# Shaping a minibinder against an RNA methyltransferase

The target is an RNA methyltransferase from Actinomycetes.

Target sequence: MAYDEHLARRIRESTAPHGAAVEKPMFGGLGFLLDGHLAVCAGHAGDLLVRVAAADLDDLLVDGAVEPMTMAGRRSRTWARVAASAVEDDDVLDRWVARGVASARAQPLER

Starting binder: SKEEEARVSKMPMTAKQFEAFLKKFKKLFPDLVKKQKALIKRLIKRAKKDGKITLKDIAKDAEEMEDPKDDSISDLFLMLYLGWRYVVMQ

Here is the predicted structure of the unmutated complex.
Amino acid sequence: MAYDEHLARRIRESTAPHGAAVEKPMFGGLGFLLDGHLAVCAGHAGDLLVRVAAADLDDLLVDGAVEPMTMAGRRSRTWARVAASAVEDDDVLDRWVARGVASARAQPLER
Amino acid sequence: SKEEEARVSKMPMTAKQFEAFLKKFKKLFPDLVKKQKALIKRLIKRAKKDGKITLKDIAKDAEEMEDPKDDSISDLFLMLYLGWRYVVMQ
Repeated sequence: MAYDEHLARRIRESTAPHGAAVEKPMFGGLGFLLDGHLAVCAGHAGDLLVRVAAADLDDLLVDGAVEPMTMAGRRSRTWARVAASAVEDDDVLDRWVARGVASARAQPLER
Repeated sequence: SKEEEARVSKMPMTAKQFEAFLKKFKKLFPDLVKKQKALIKRLIKRAKKDGKITLKDIAKDAEEMEDPKDDSISDLFLMLYLGWRYVVMQ
């Protein structure tokens, strides 16, 4: 499987209150787009990938369950990885999904 | 882990493997591929010249073409990274 189907189902349920999400299967994940912007992804290993505001990233990294997306030795400005163990609680998952949605939607309104 | 991330960063694809990977990626994300056509052409040229390509090569080329007003390079790189990571974890 290219992504964790259990996590994907939980994300789908979590995004429903925010609006109609478009799902795009990817190599190694399933992306969830709101208003045409990628907000969160369900990863292959059960991890959650979340779009975050660059200004928030350093504060979020204080949480030991959150890692920056370091890709080929380079830190992403806009993506964080949340371990599967950290999102077992639906309330925690819902907060991360809401953050990803807000970050995806803030681009036209905030600079 | 650091060891897994190092393997993902260093794993090469041959030019043939990379072109096959991009063909599948184009089917999934045609608009993103079209938007970043110049970067993709540069990456294919590099892979053919060198016989292989790594995520480090991609990161270097993406940084040189980076536009701080346009997150589409960041989205493309995330998708390529997830593909590389998927291959390594098989």

Every structure and binding outcome here is a computed prediction, and nothing has been measured.

## Helix 5 and the target's strands

Q: The binder's D75 forms a salt bridge with target R51. What happens to binding in the D75T variant?

A: It likely goes up, and this variant becomes the incumbent, the design that the next change builds on. Threonine hydrogen-bonds to target R51 and W79. A small, neutral polar group may suit this partly hydrophobic spot better than a charge.

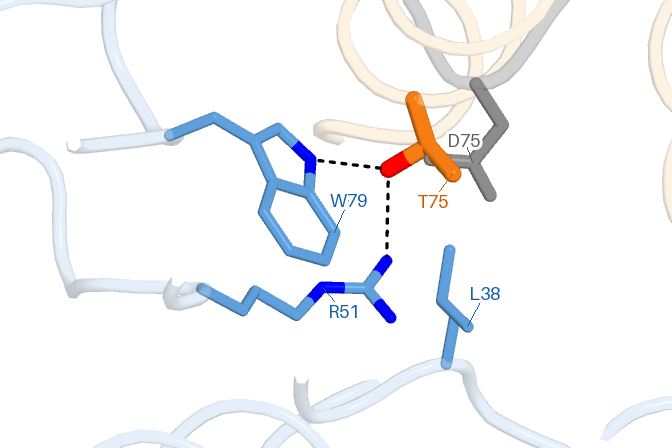
D75T, with the old side chain gray, the new one orange, and target L38, R51 and W79 blue. Dashes in these pictures mark polar contacts in a single prediction; the text counts only contacts that most of the models share.

Q: Binder L82 rests against target L49. With L82K, would the binder hold on more firmly?

A: No, far less firmly, the prediction says. Lysine still meets L49, reaches target F27 and hydrogen-bonds to the backbone of G28, but that probably cannot repay the cost of burying a charge.

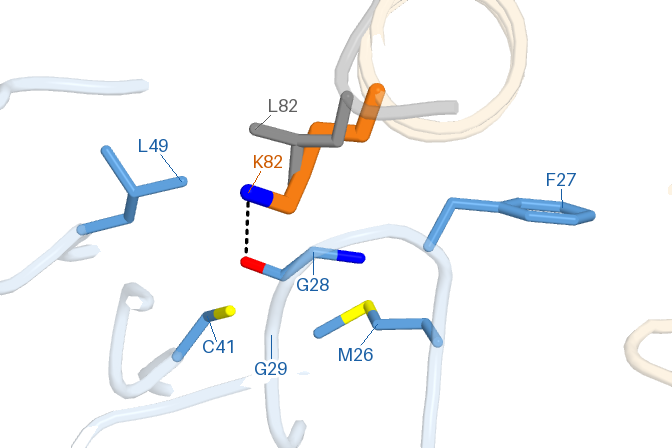
L82K beside target F27, G28 and L49.

Q: Binder M79 touches target M26 and L38. Does M79V outperform the incumbent at binding?

A: Yes, it is predicted to, and the change is kept. Valine retains M26, while binder T75 now meets L38. The shorter side chain may let the helix settle more comfortably.

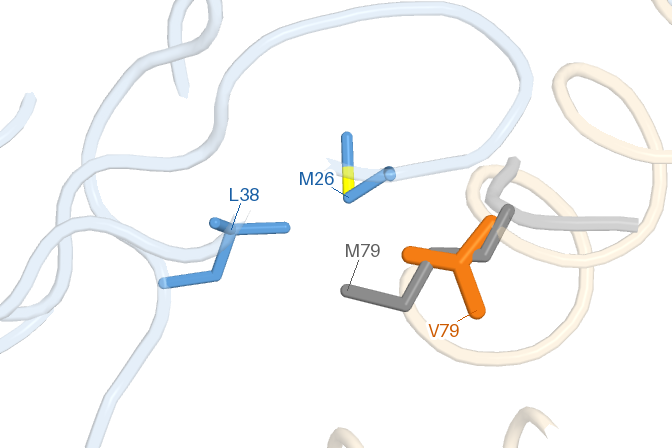
M79V with target M26 and L38.

Q: Binder T75 lies against target L38 and hydrogen-bonds to R51 and W79. How is binding affected by the reversal T75D?

A: Negatively, in the model. Aspartate restores the R51 salt bridge and bonds to W79, but loses L38. Threonine's advantage therefore seems to lie in its methyl group or neutrality more than in the W79 bond.

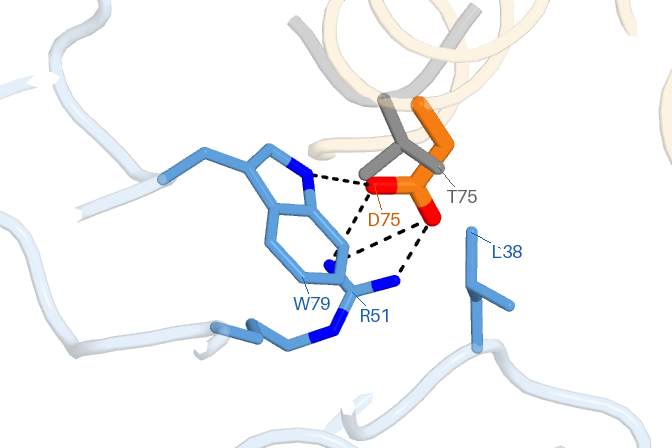
T75D among target L38, R51 and W79.

Q: Binder L78 nestles among target M69, M71 and W79. What would you expect from L78P?

A: Expect much weaker binding. Proline keeps M69 and W79 but loses M71, and the binder shifts on the target. Lacking a backbone NH, proline probably distorts helix 5.

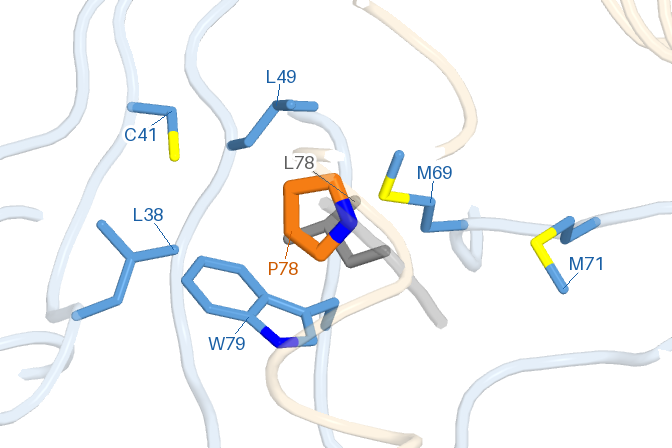
L78P facing target M69, M71 and W79.

## Around target F27 and M71

Q: Binder F21 has no stable target contact in the incumbent, while F77 touches target M71. Can F21R/F77N out-bind the incumbent?

A: Yes, the prediction says it can, and both changes carry forward. R21 lies against target F27, N77 keeps M71, and binder E5 gains a salt bridge to target R81. Polar residues may suit these positions, though this step alone cannot divide the credit.

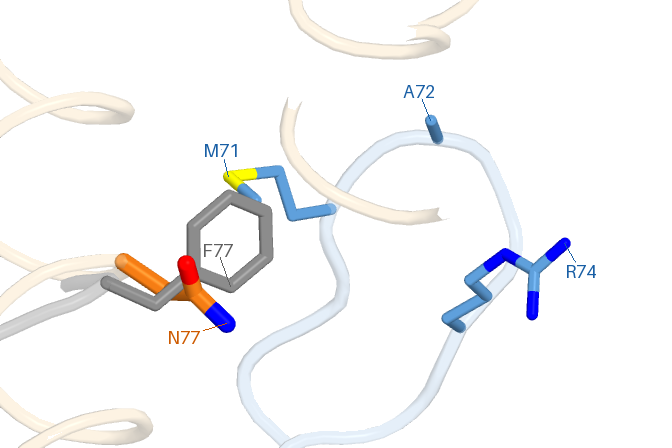
F77N near target M71, A72 and R74.

Q: Binder F29, in a loop, contacts target K24, M26 and L33. What happens to binding with F29L?

A: It likely drops sharply. Leucine finds no lasting contact, suggesting that this patch needs the reach and broad face of the aromatic ring.

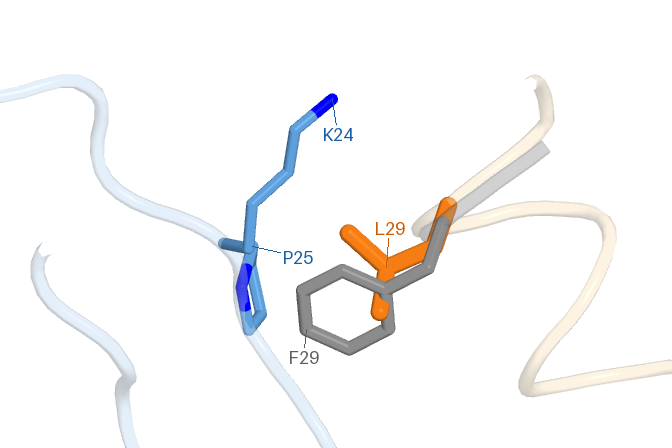
F29L near target K24 and P25, with the old binder laid onto the new pose.

## The target's loops at E110 and R77

Q: Binder D31 sits against the like-charged target E110, and binder E66 forms a salt bridge with target R77. Would D31W/E66D give a firmer hold?

A: No, the modelled hold is far weaker. Tryptophan moves to target G36 and H37, bonding to the G36 backbone, and D66 keeps the bridge. Binder E5 and R21 lose contacts elsewhere, and either change could be responsible.

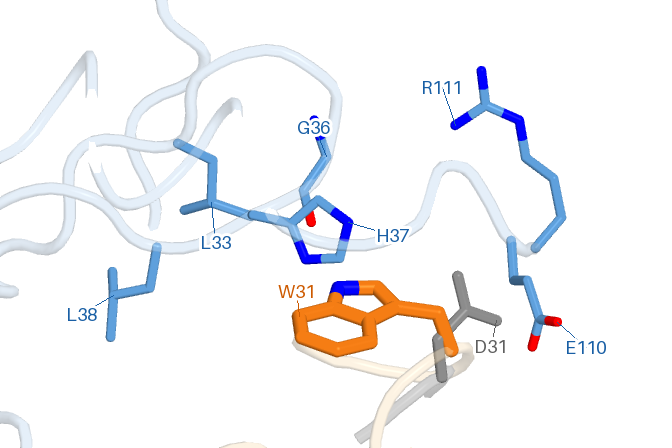
D31W with target G36, H37 and E110.

Q: Binder E66 lies along target R77 as well as pairing with its charge. Does E66I outperform the incumbent?

A: No, it is predicted to underperform badly. Isoleucine only grazes R77 and cannot form a salt bridge, so an acid probably matters here.

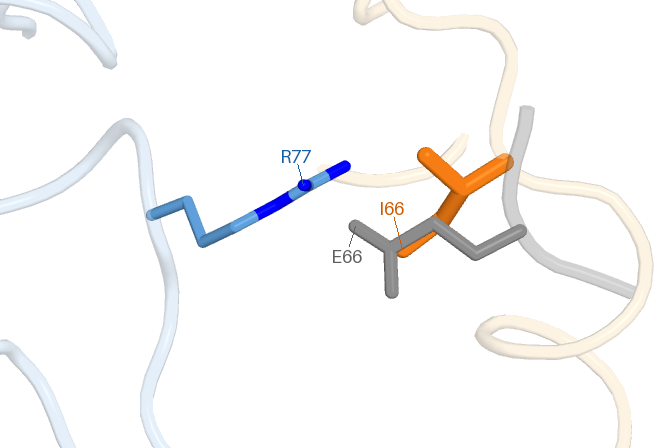
E66I opposite target R77.

Q: Binder P68, in the same loop, just brushes target R77. How is binding affected by P68I?

A: Negatively, by prediction. Isoleucine gains contact with target A54 and R77, but binder F25 loses target F27 and binder F29 loses target L33. Proline's rigidity may help position the binder.

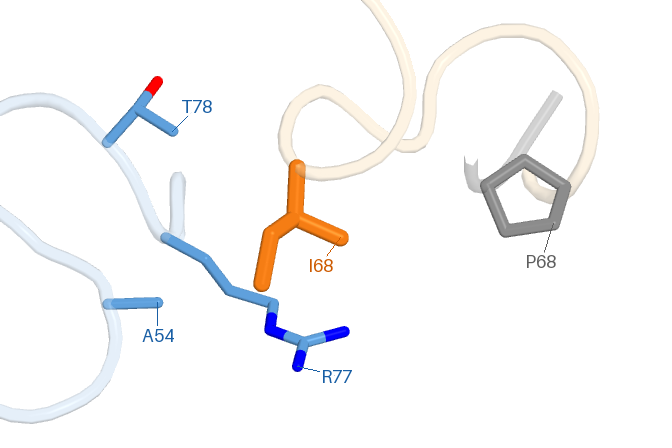
P68I near target A54, R77 and T78, with the old binder laid onto the new pose.

## The target's loops at F27 and A72

Q: Binder G83 makes a backbone-to-backbone hydrogen bond with target F27. What would you expect from G83L?

A: Expect far weaker binding. Leucine touches F27, but the hydrogen bond disappears. Having no side chain is probably what lets glycine bring the backbones together.

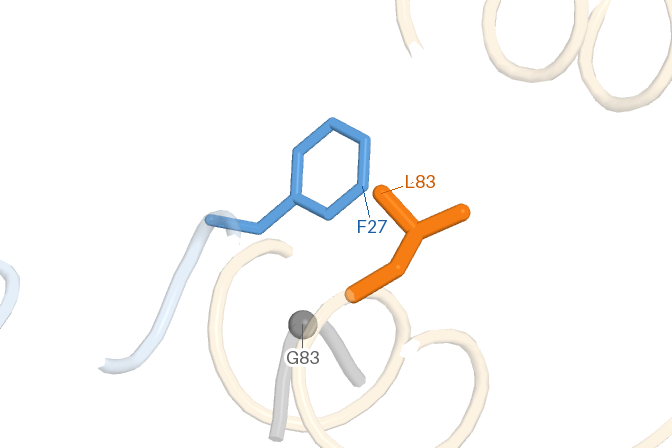
G83L against target F27.

Q: Binder K56 makes only glancing contact with target A72. Can K56R out-bind the incumbent?

A: No, it falls far short in the prediction. Arginine is just as marginal at A72. Binder E5, S9 and R21 lose interactions elsewhere, but the local contacts do not explain so large an effect.

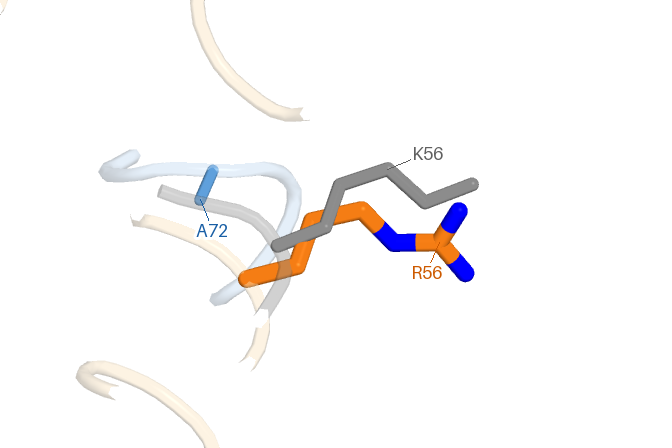
K56R near target A72.

Q: Binder S9 touches target A72 and bonds to its backbone, while binder L82 contacts target G28, C41 and L49. What happens to binding with S9Y/L82Q?

A: It likely falls steeply. Tyrosine bonds to the target backbone at A72 and G73, and glutamine bonds to target G28 and R81 but loses C41. As with L82K, polarity at 82 may be costly, though the tyrosine could also be to blame.

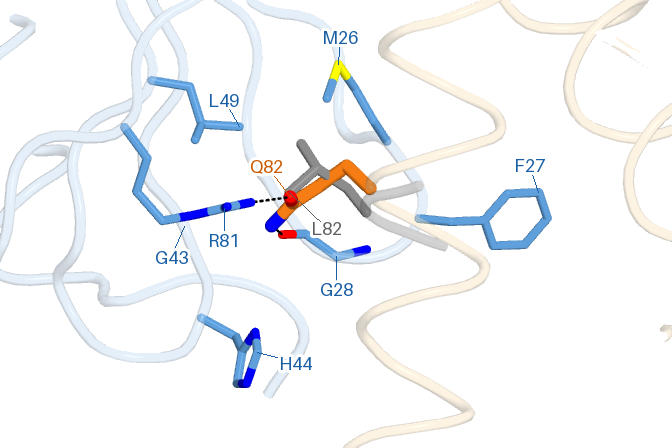
L82Q among target G28, L49 and R81.

## Helices 4 and 5 and the loop between them

Q: Binder A59 touches target R74, and binder L78 fits against target L49, M69 and W79. Would A59D/L78Y hold the target more firmly?

A: No, it is predicted to hold far less firmly. The binder cannot be placed reliably, so there are no new contacts to read. Tyrosine might crowd the hydrophobic site, but the changes cannot be separated.

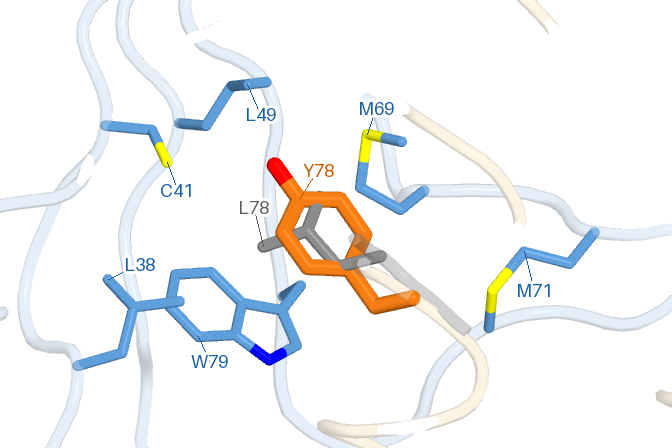
L78Y with target L49, M69 and W79.

Q: Binder E66 pairs with target R77, and binder N77 touches target M71. Does E66D/N77V outperform the incumbent?

A: No, its computed binding is weaker. Valine still meets M71, and aspartate keeps the salt bridge but no longer lies along R77. The shorter acid, the loss of polarity at binder position 77, or both may be responsible.

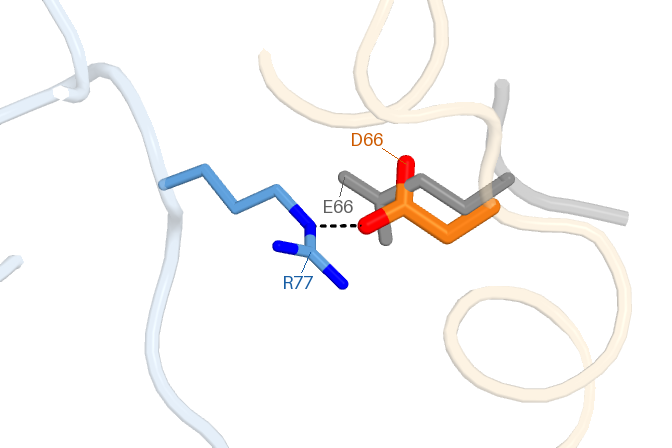
E66D opposite target R77.

Q: Binder N77 rests on target M71. How is binding affected by N77F alone?

A: Negatively, according to the model. Phenylalanine also touches M71, but binder E5, S9 and R21 lose interactions. This isolates a benefit of asparagine when R21 is present, perhaps because a smaller polar residue lets the neighbouring helices seat better.

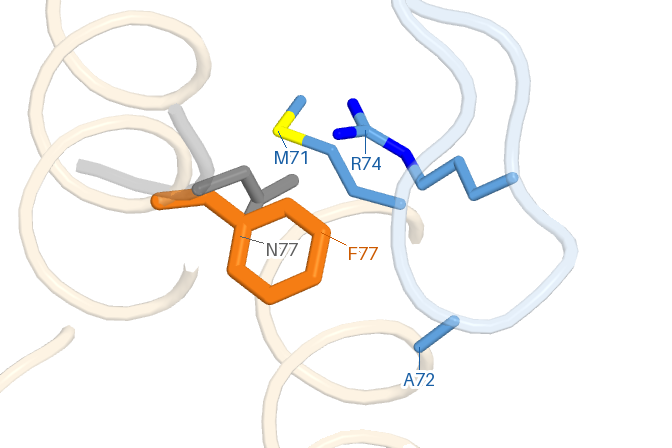
N77F near target M71, A72 and R74.

Q: Binder R85 forms a salt bridge with target D47 but lies near the like-charged target R81. What would you expect from R85V?

A: Expect much weaker binding. Valine makes no consistent contact, so the bridge to D47 probably outweighs any repulsion from R81.

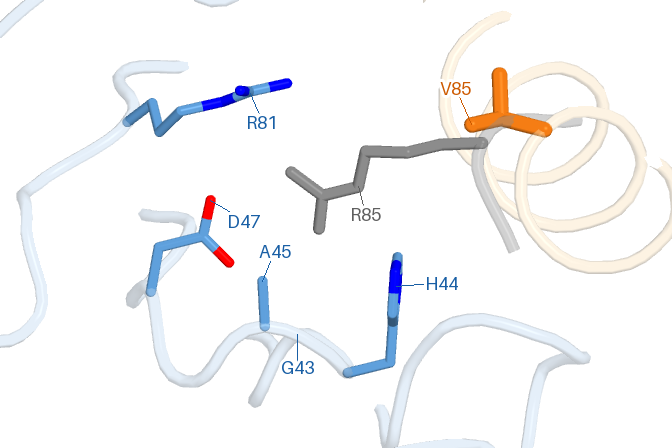
R85V with target H44, D47 and R81.

## What this target wants

The best design carries F21R/D75T/F77N/M79V. It is predicted to bind far better than the start, with a confidently modelled interface.

Final binder: SKEEEARVSKMPMTAKQFEARLKKFKKLFPDLVKKQKALIKRLIKRAKKDGKITLKDIAKDAEEMEDPKDDSISTLNLVLYLGWRYVVMQ

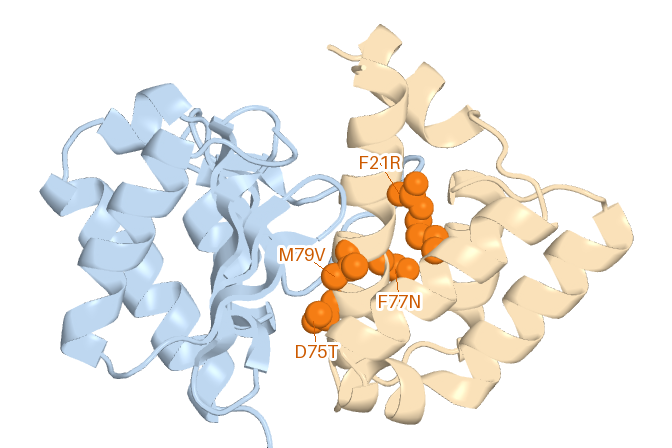
The final complex, with the target pale blue, the binder pale orange, and side chains that differ from the start as orange spheres.

The predictions favor an interface centred on binder helix 5. They prefer leucines at 78 and 82 against the hydrophobic surface around target L49, and a compact valine at 79 against target M26. Threonine suits 75, beside target R51 and W79, and asparagine suits 77, beside target M71. Glycine at 83 allows a backbone bond to target F27.

Around that centre, they favor an aromatic ring at binder 29, glutamate at 66 facing target R77, and arginine at 85 facing target D47. Binder K56 and P68 are best retained despite their slight contacts, while the separate contribution of R21 remains unknown.

The predictions disfavor charge at 82, proline at 78, bulk at 83 and loss of the flanking salt bridges. New contacts alone are a poor guide, since several variants gain them and still fall behind in predicted binding.